The target is a polyprotein from Peronosporaceae, possibly a single domain of it: MTPRLHEFKMDAGTAMAKHLNAFDELVVGIQKLGEPVDEARQLVVLLNSLPAEYELISSIIENAKDITLTEVKEKLLKECERL

The starting design is a 94-residue minibinder: SDESIYSLALQIAVLVKGNEKPVERFFRRKYKKSPEDFYEFKNELEEVIKKPSVYSKQINDNLDFLIKKTFSEDEIEEFLKKILEILEEELKKQ

Predicted starting complex, target first:
């Protein structure tokens, strides 16, 4: 289970909304198997899944105080429109 | 362009929160992908620096979205000049 989180990467050409849905499905699946994945862990996995083009927004997110996963997803969706 | 102004606000936000390295890598990647797009961005940055009163509102709107913080026109101009300095240093390495 845990290796699947480390291997989770954004496919080239994939829409961010599709990537976020795939991420959510993966987390739900792992939690249904009894492995808790807290929001901090989810954030790390999600940011690590992104290609280099997202480095600027990832830097801001990593340094943000009290940012929620919902806010992170909003920022990533906006950044995808720029890219 | 609106996309370029958003990108400048994003880079300012990075500089405010930490270090110059993500900005350096952004320009390095941009040049490798398309030198033409790199020079177009450079030209837009130079235009924004010349007219801070025209663009500062839009930059601050994006900064509020990104980091919940805004800056004076003078501070924005200072950040933009720093971004241009980083861009030019990366260009020298090409």

The target site is mostly helical, with hydrophobic Leu56, Ile57 and Ile60 flanked by Glu55, Ser59 and Asn63 and by a charged stretch of Glu71, Lys75, Lys78, Glu79 and Arg82. The binder meets it with helices 1, 2 and 4 and a loop. All structures and binding outcomes here come from computational prediction, not measurement.

## Design 1: positions 10, 13 and 29

Changing binder Leu10 to Trp, Ala13 to Glu and Arg29 to Gln makes predicted affinity fall sharply. Originally, both helix 1 residues touch target Ile60, while Arg29 on helix 2 pairs with target Glu55. Bulk and charge may suit the hydrophobic patch poorly, but no reliable complex emerges to show this.

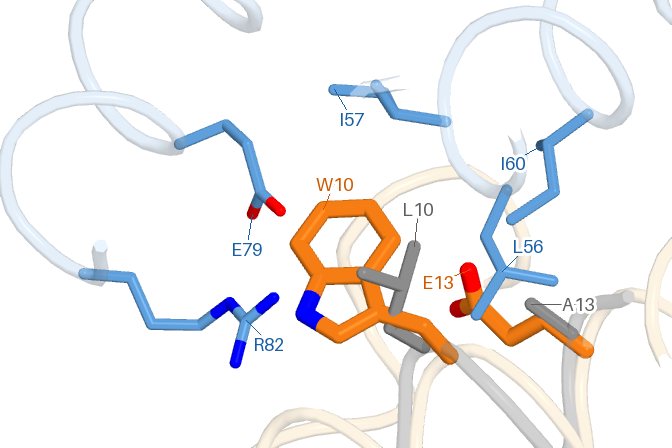
Leu10 to Trp and Ala13 to Glu near target Leu56, Ile57 and Ile60, with old side chains gray, new ones orange and target residues blue. Each close-up shows one of several predicted models, with close polar atoms joined by dashes; a bond that most other predictions lack is treated as absent in the text.

## Design 2: positions 17 and 22

With Lys17 to Gln and Pro22 to Ala, the binder is predicted to bind better and becomes the current lead. Lys17 on helix 1 only rests against target Asn63. Gln17 also reaches target Ile60 and hydrogen-bonds to Ser59, so a neutral amide plausibly suits this uncharged edge. Ala22 on helix 2 keeps proline's contact with target Glu55.

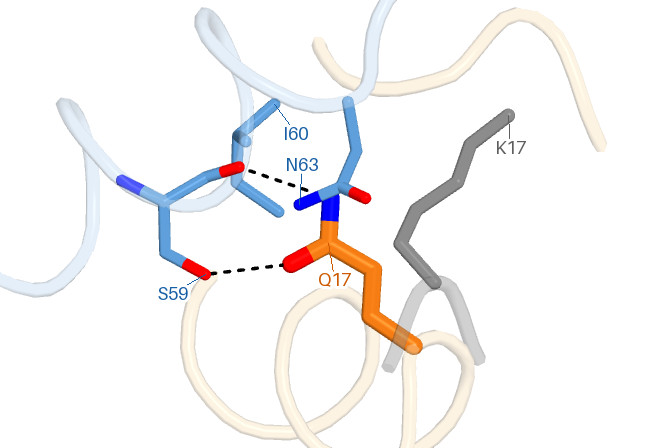
Lys17 to Gln beside target Ser59, Ile60 and Asn63.

## Design 3: positions 3 and 6

Glu3 to Ser and Tyr6 to Phe, both in helix 1, are favored by the calculation and carried forward. Where Glu3 leans on target Arg82, Ser3 hydrogen-bonds to its backbone. Phe6 gives up tyrosine's hydrogen bond to target Glu79 but still lies against Lys78, Glu79 and Arg82, suggesting that the ring matters more than the hydroxyl.

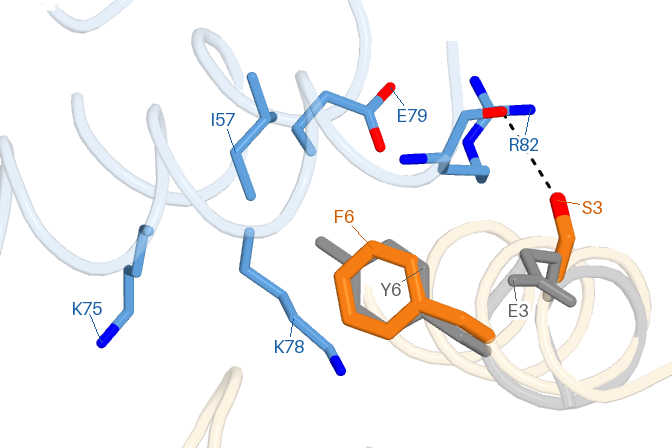
Tyr6 to Phe and Glu3 to Ser near target Lys78, Glu79 and Arg82.

## Design 4: positions 6, 10 and 25

Combining Phe6 to Tyr, Leu10 to Met and Arg25 to Thr scores far below the current lead. Met10 extends leucine's reach to target Ile60, Glu79 and Arg82, but Tyr6 loses Glu79. On helix 2, short, neutral Thr25 cannot keep arginine's salt bridge to target Glu55, a possible cause of the drop.

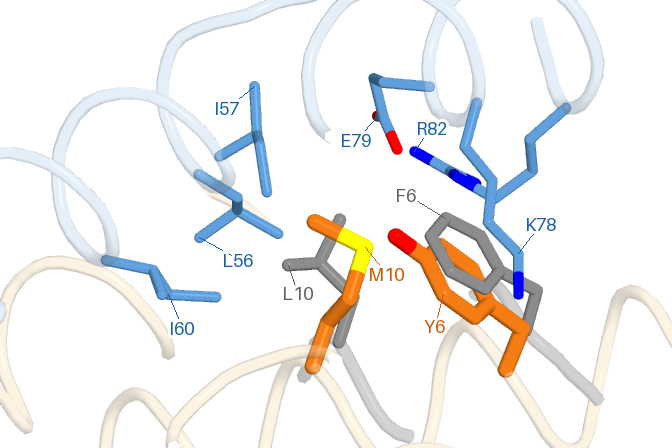
Leu10 to Met and Phe6 to Tyr near target Leu56, Ile57, Ile60, Glu79 and Arg82.

## Design 5: positions 7, 29 and 66

Ser7 to Glu, Arg29 to Trp and Leu66 to Tyr are together predicted to bind much worse. Glu7 gains a salt bridge to target Arg82, while Trp29 loses one to Glu55. Tyr66 on helix 4 presses on target Ile57, which leucine only grazes, and may disturb its neighbors: binder Phe6, Leu10 and Phe65 each lose a contact.

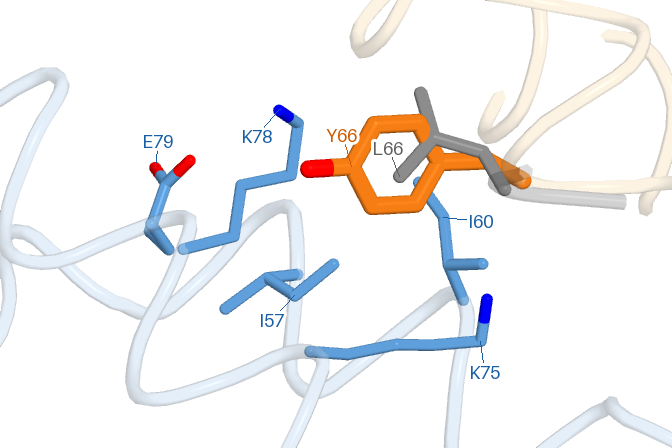
Leu66 to Tyr near target Ile57, Ile60 and Lys75.

## Design 6: positions 25, 65 and 66

Predicted affinity falls steeply with Arg25 to Asn, Phe65 to Tyr and Leu66 to Met. Asn25 offers target Glu55 a hydrogen bond in place of a salt bridge. Tyr65 on helix 4 keeps the backbone hydrogen bond to target Lys75 but loses phenylalanine's packing against Lys75 and Lys78. Met66, like leucine, remains marginal.

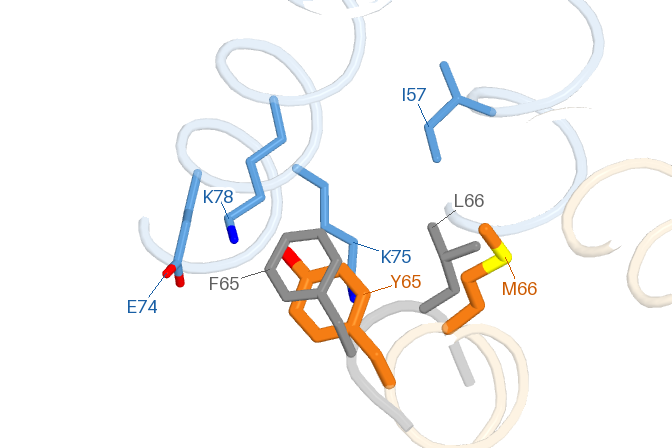
Phe65 to Tyr and Leu66 to Met near target Ile57, Lys75 and Lys78.

## Design 7: positions 29 and 68

Arg29 to Val with Lys68 to Thr is disfavored by the calculation. Arg29 and the loop residue Lys68 form salt bridges to target Glu55 and Glu71, respectively. Neither short, neutral replacement holds a contact, and either loss could be responsible.

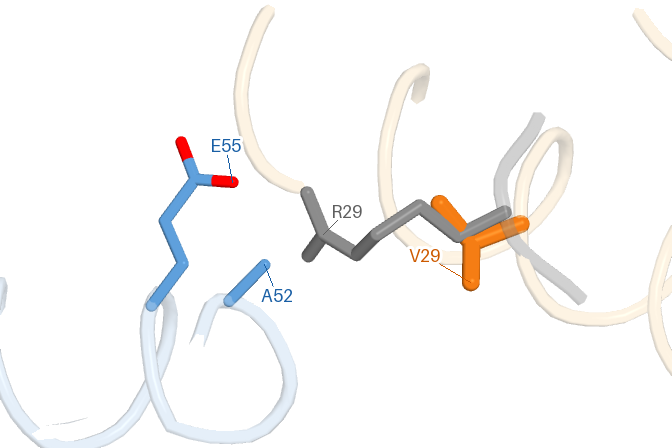
Arg29 to Val near target Ala52 and Glu55.

## Design 8: positions 14 and 22

The design carrying Val14 to Met and Ala22 to Arg scores well below the current lead. Met14 on helix 1 adds target Ser59 to valine's contacts with Leu56 and Ile60. Arg22 reaches target Leu56 and hydrogen-bonds to Ser59, going beyond alanine's faint contacts. Binder Leu10 loses target Leu56, however, which hints at crowding.

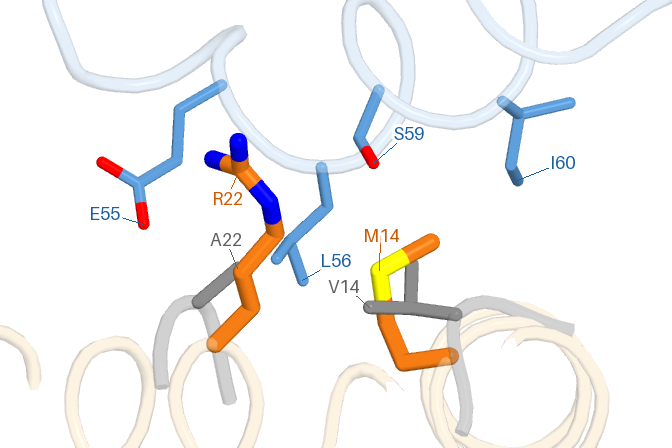
Val14 to Met and Ala22 to Arg near target Leu56, Ser59 and Ile60.

## Design 9: positions 26, 65 and 66

Phe26 to Ile, Phe65 to Leu and Leu66 to Val bring a large fall in predicted affinity. The set removes aromatic rings that cover target Leu56 and the Lys75 and Lys78 pair. Lost packing is plausible, but the modelled complex is too uncertain to confirm it.

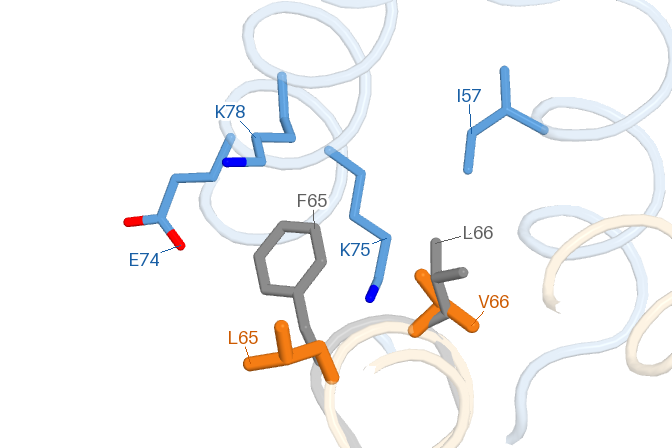
Phe65 to Leu and Leu66 to Val near target Ile57, Lys75 and Lys78.

## Design 10: positions 25 and 66

With Arg25 to Phe and Leu66 to Ile, the binder is predicted to bind far worse. No dependable arrangement is found. Phenylalanine cannot form a salt bridge with target Glu55, and β-branched isoleucine suits helices less well than leucine, so either might contribute.

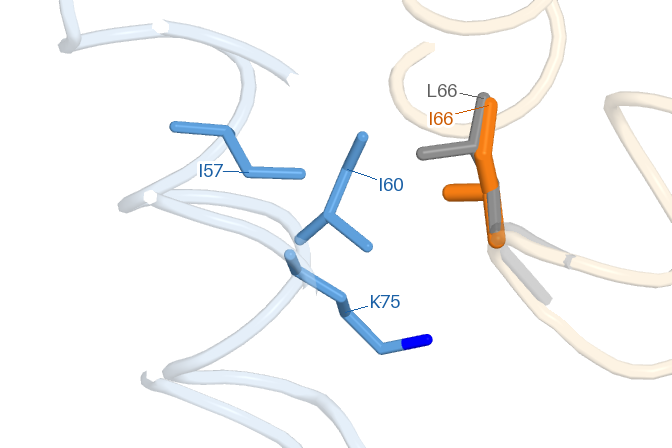
Leu66 to Ile near target Ile57, Ile60 and Lys75.

## Design 11: positions 7 and 10

Ser7 to Ala and Leu10 to Gln raise predicted affinity, and this design becomes the current lead. Ala7, like serine, touches target Arg82. Gln10 keeps leucine's contacts with target Leu56 and Ile57, adds Ile60, and hydrogen-bonds to Glu79 and the Ile57 backbone. Its hydrocarbon stem and polar tip appear to suit this border between hydrophobic and charged surfaces.

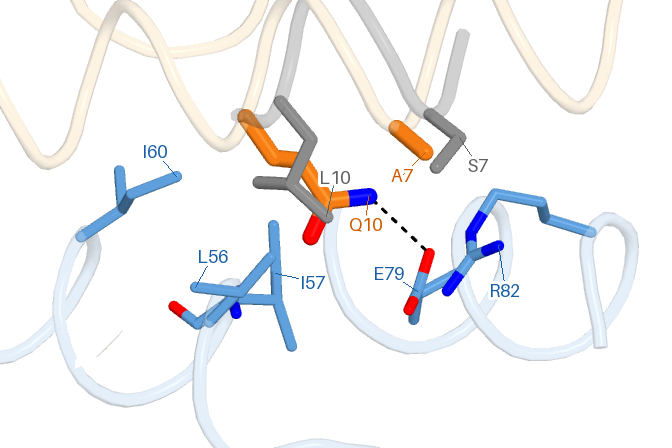
Leu10 to Gln and Ser7 to Ala near target Leu56, Ile57, Ile60, Glu79 and Arg82.

## Design 12: positions 29 and 68

Arg29 to His plus Lys68 to Phe scores below the current lead. His29 only brushes target Ala52 and Phe68 only brushes Glu71. As in design 7, two salt bridges disappear together, and rings apparently do not compensate.

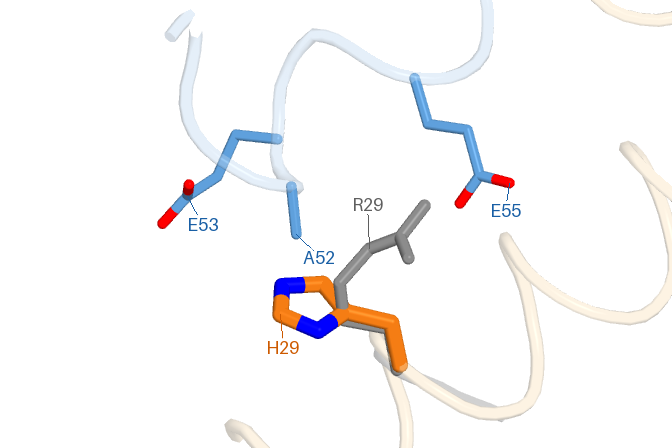
Arg29 to His near target Ala52, Glu53 and Glu55.

## Design 13: positions 10, 25 and 29

The calculation strongly disfavors Gln10 to Glu, Arg25 to Leu and Arg29 to Tyr. Glu10 pairs with target Arg82, but loses glutamine's hydrogen bonds and puts negative charge beside target Glu79, where repulsion is likely. Leu25 falls out of contact and Tyr29 rests on target Ala52 and Glu53, leaving Glu55 without either arginine.

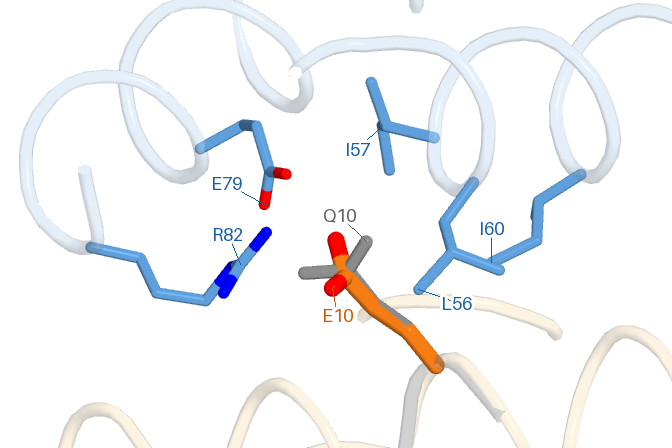
Gln10 to Glu near target Ile57, Glu79 and Arg82.

## Design 14: positions 3, 10 and 65

Changing Ser3, Gln10 and Phe65 each to Trp is predicted to bind much worse. Ser3 lies at the rim, but the other two fit closely against the target around Ile57 and Lys75, where indole rings may be too large. As with Trp10 in design 1, no credible complex is obtained.

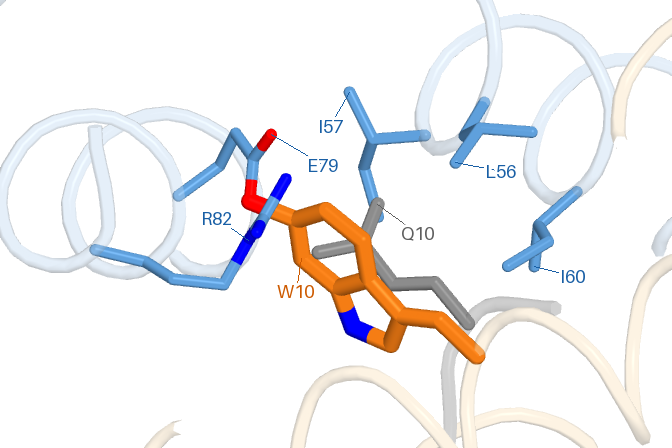
Gln10 to Trp near target Leu56, Ile57, Ile60 and Glu79.

## Design 15: positions 22 and 26

Ala22 to Gly and Phe26 to Leu leave predicted affinity about unchanged, and the current lead stays. Position 22 is peripheral either way. Leu26 on helix 2 only skims target Leu56, and binder Gln10 loses that contact, so the ring's packing there seems dispensable.

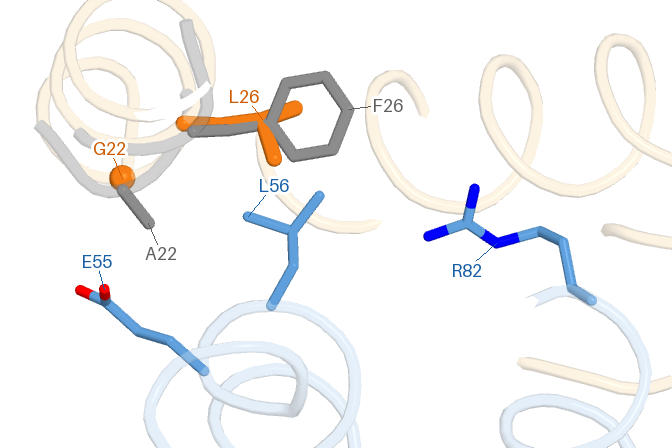
Phe26 to Leu and Ala22 to Gly near target Glu55 and Leu56.

## Design 16: positions 17, 26 and 66

Predicted affinity falls heavily with Gln17 to Val, Phe26 to Tyr and Leu66 to Val. Val17 still touches target Asn63 but cannot make glutamine's hydrogen bond, now directed to the Ile60 backbone. Val66 also withdraws from target Ile60, while Tyr26 stays on Leu56. The weaker hold on Ile60 may explain the fall.

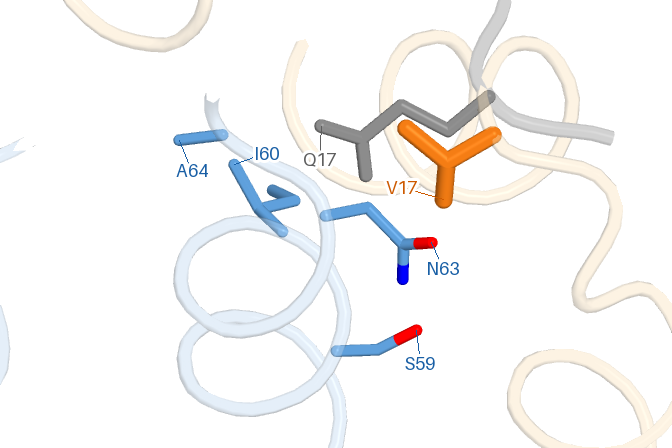
Gln17 to Val near target Ser59, Ile60 and Asn63.

## Design 17: positions 11, 14 and 29

Gln11 to Leu, Val14 to Ala and Arg29 to Gly together score above the current lead and are kept. Leu11 on helix 1 packs against target Leu56, which glutamine scarcely reaches, while Ala14 retreats from Leu56 and Ile60. Gly29 gives up all of arginine's contacts, though Arg25 still pairs with target Glu55. The new hydrophobic contact may outweigh these losses. Arg29 is evidently not essential, which points toward Lys68 in designs 7 and 12.

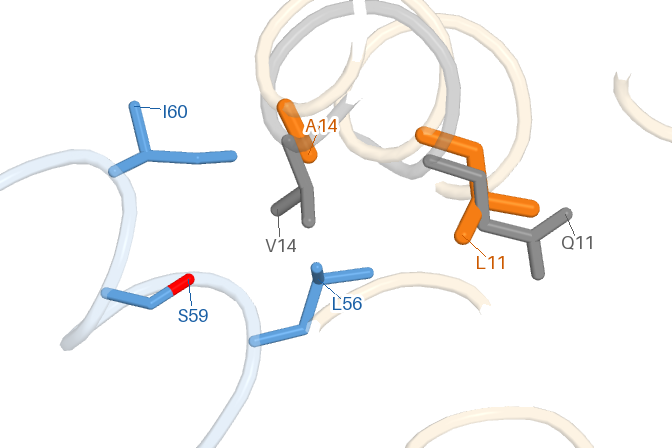
Val14 to Ala and Gln11 to Leu near target Leu56, Ser59 and Ile60.

## What the predictions favor

Design 17 is the best overall, with a confidently modelled interface and predicted binding far better than at the start: SDSSIFALAQLIAALVQGNEKAVERFFRGKYKKSPEDFYEFKNELEEVIKKPSVYSKQINDNLDFLIKKTFSEDEIEEFLKKILEILEEELKKQ

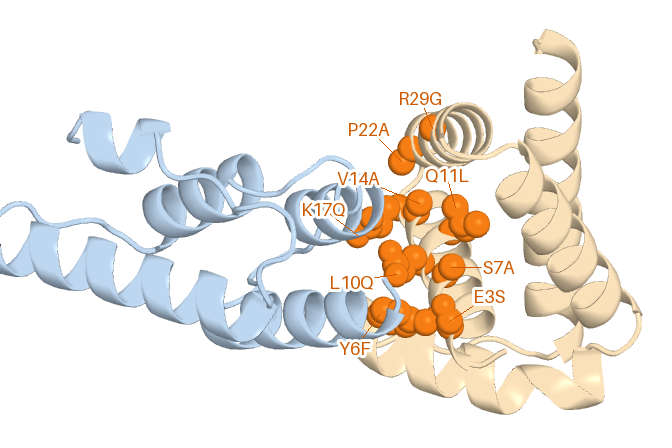
The final complex, with the target pale blue, the binder pale orange and side chains that differ from the start as orange spheres.

Because substitutions come in groups, preferences at single positions are inferences. The predictions favor a binder whose helix 1 covers target Leu56, Ile57 and Ile60 with Leu11, small Ala13 and Ala14, and neutral Gln10 and Gln17, whose amides hydrogen-bond to target Glu79 and the Ile60 backbone. Phe6 and Phe65 lie along the target's charged side chains around Lys78, with small Ser3 and Ala7 beside target Arg82. Binder Arg25 and Lys68 supply positive partners for target Glu55 and Glu71.

Positions 26 and 29 can tolerate smaller residues in some combinations. The changes to avoid are bulk or negative charge at position 10, enlarging positions 14 and 22 together, and replacing Arg25, Phe65, Leu66 or Lys68, since every design that does so is predicted to bind worse.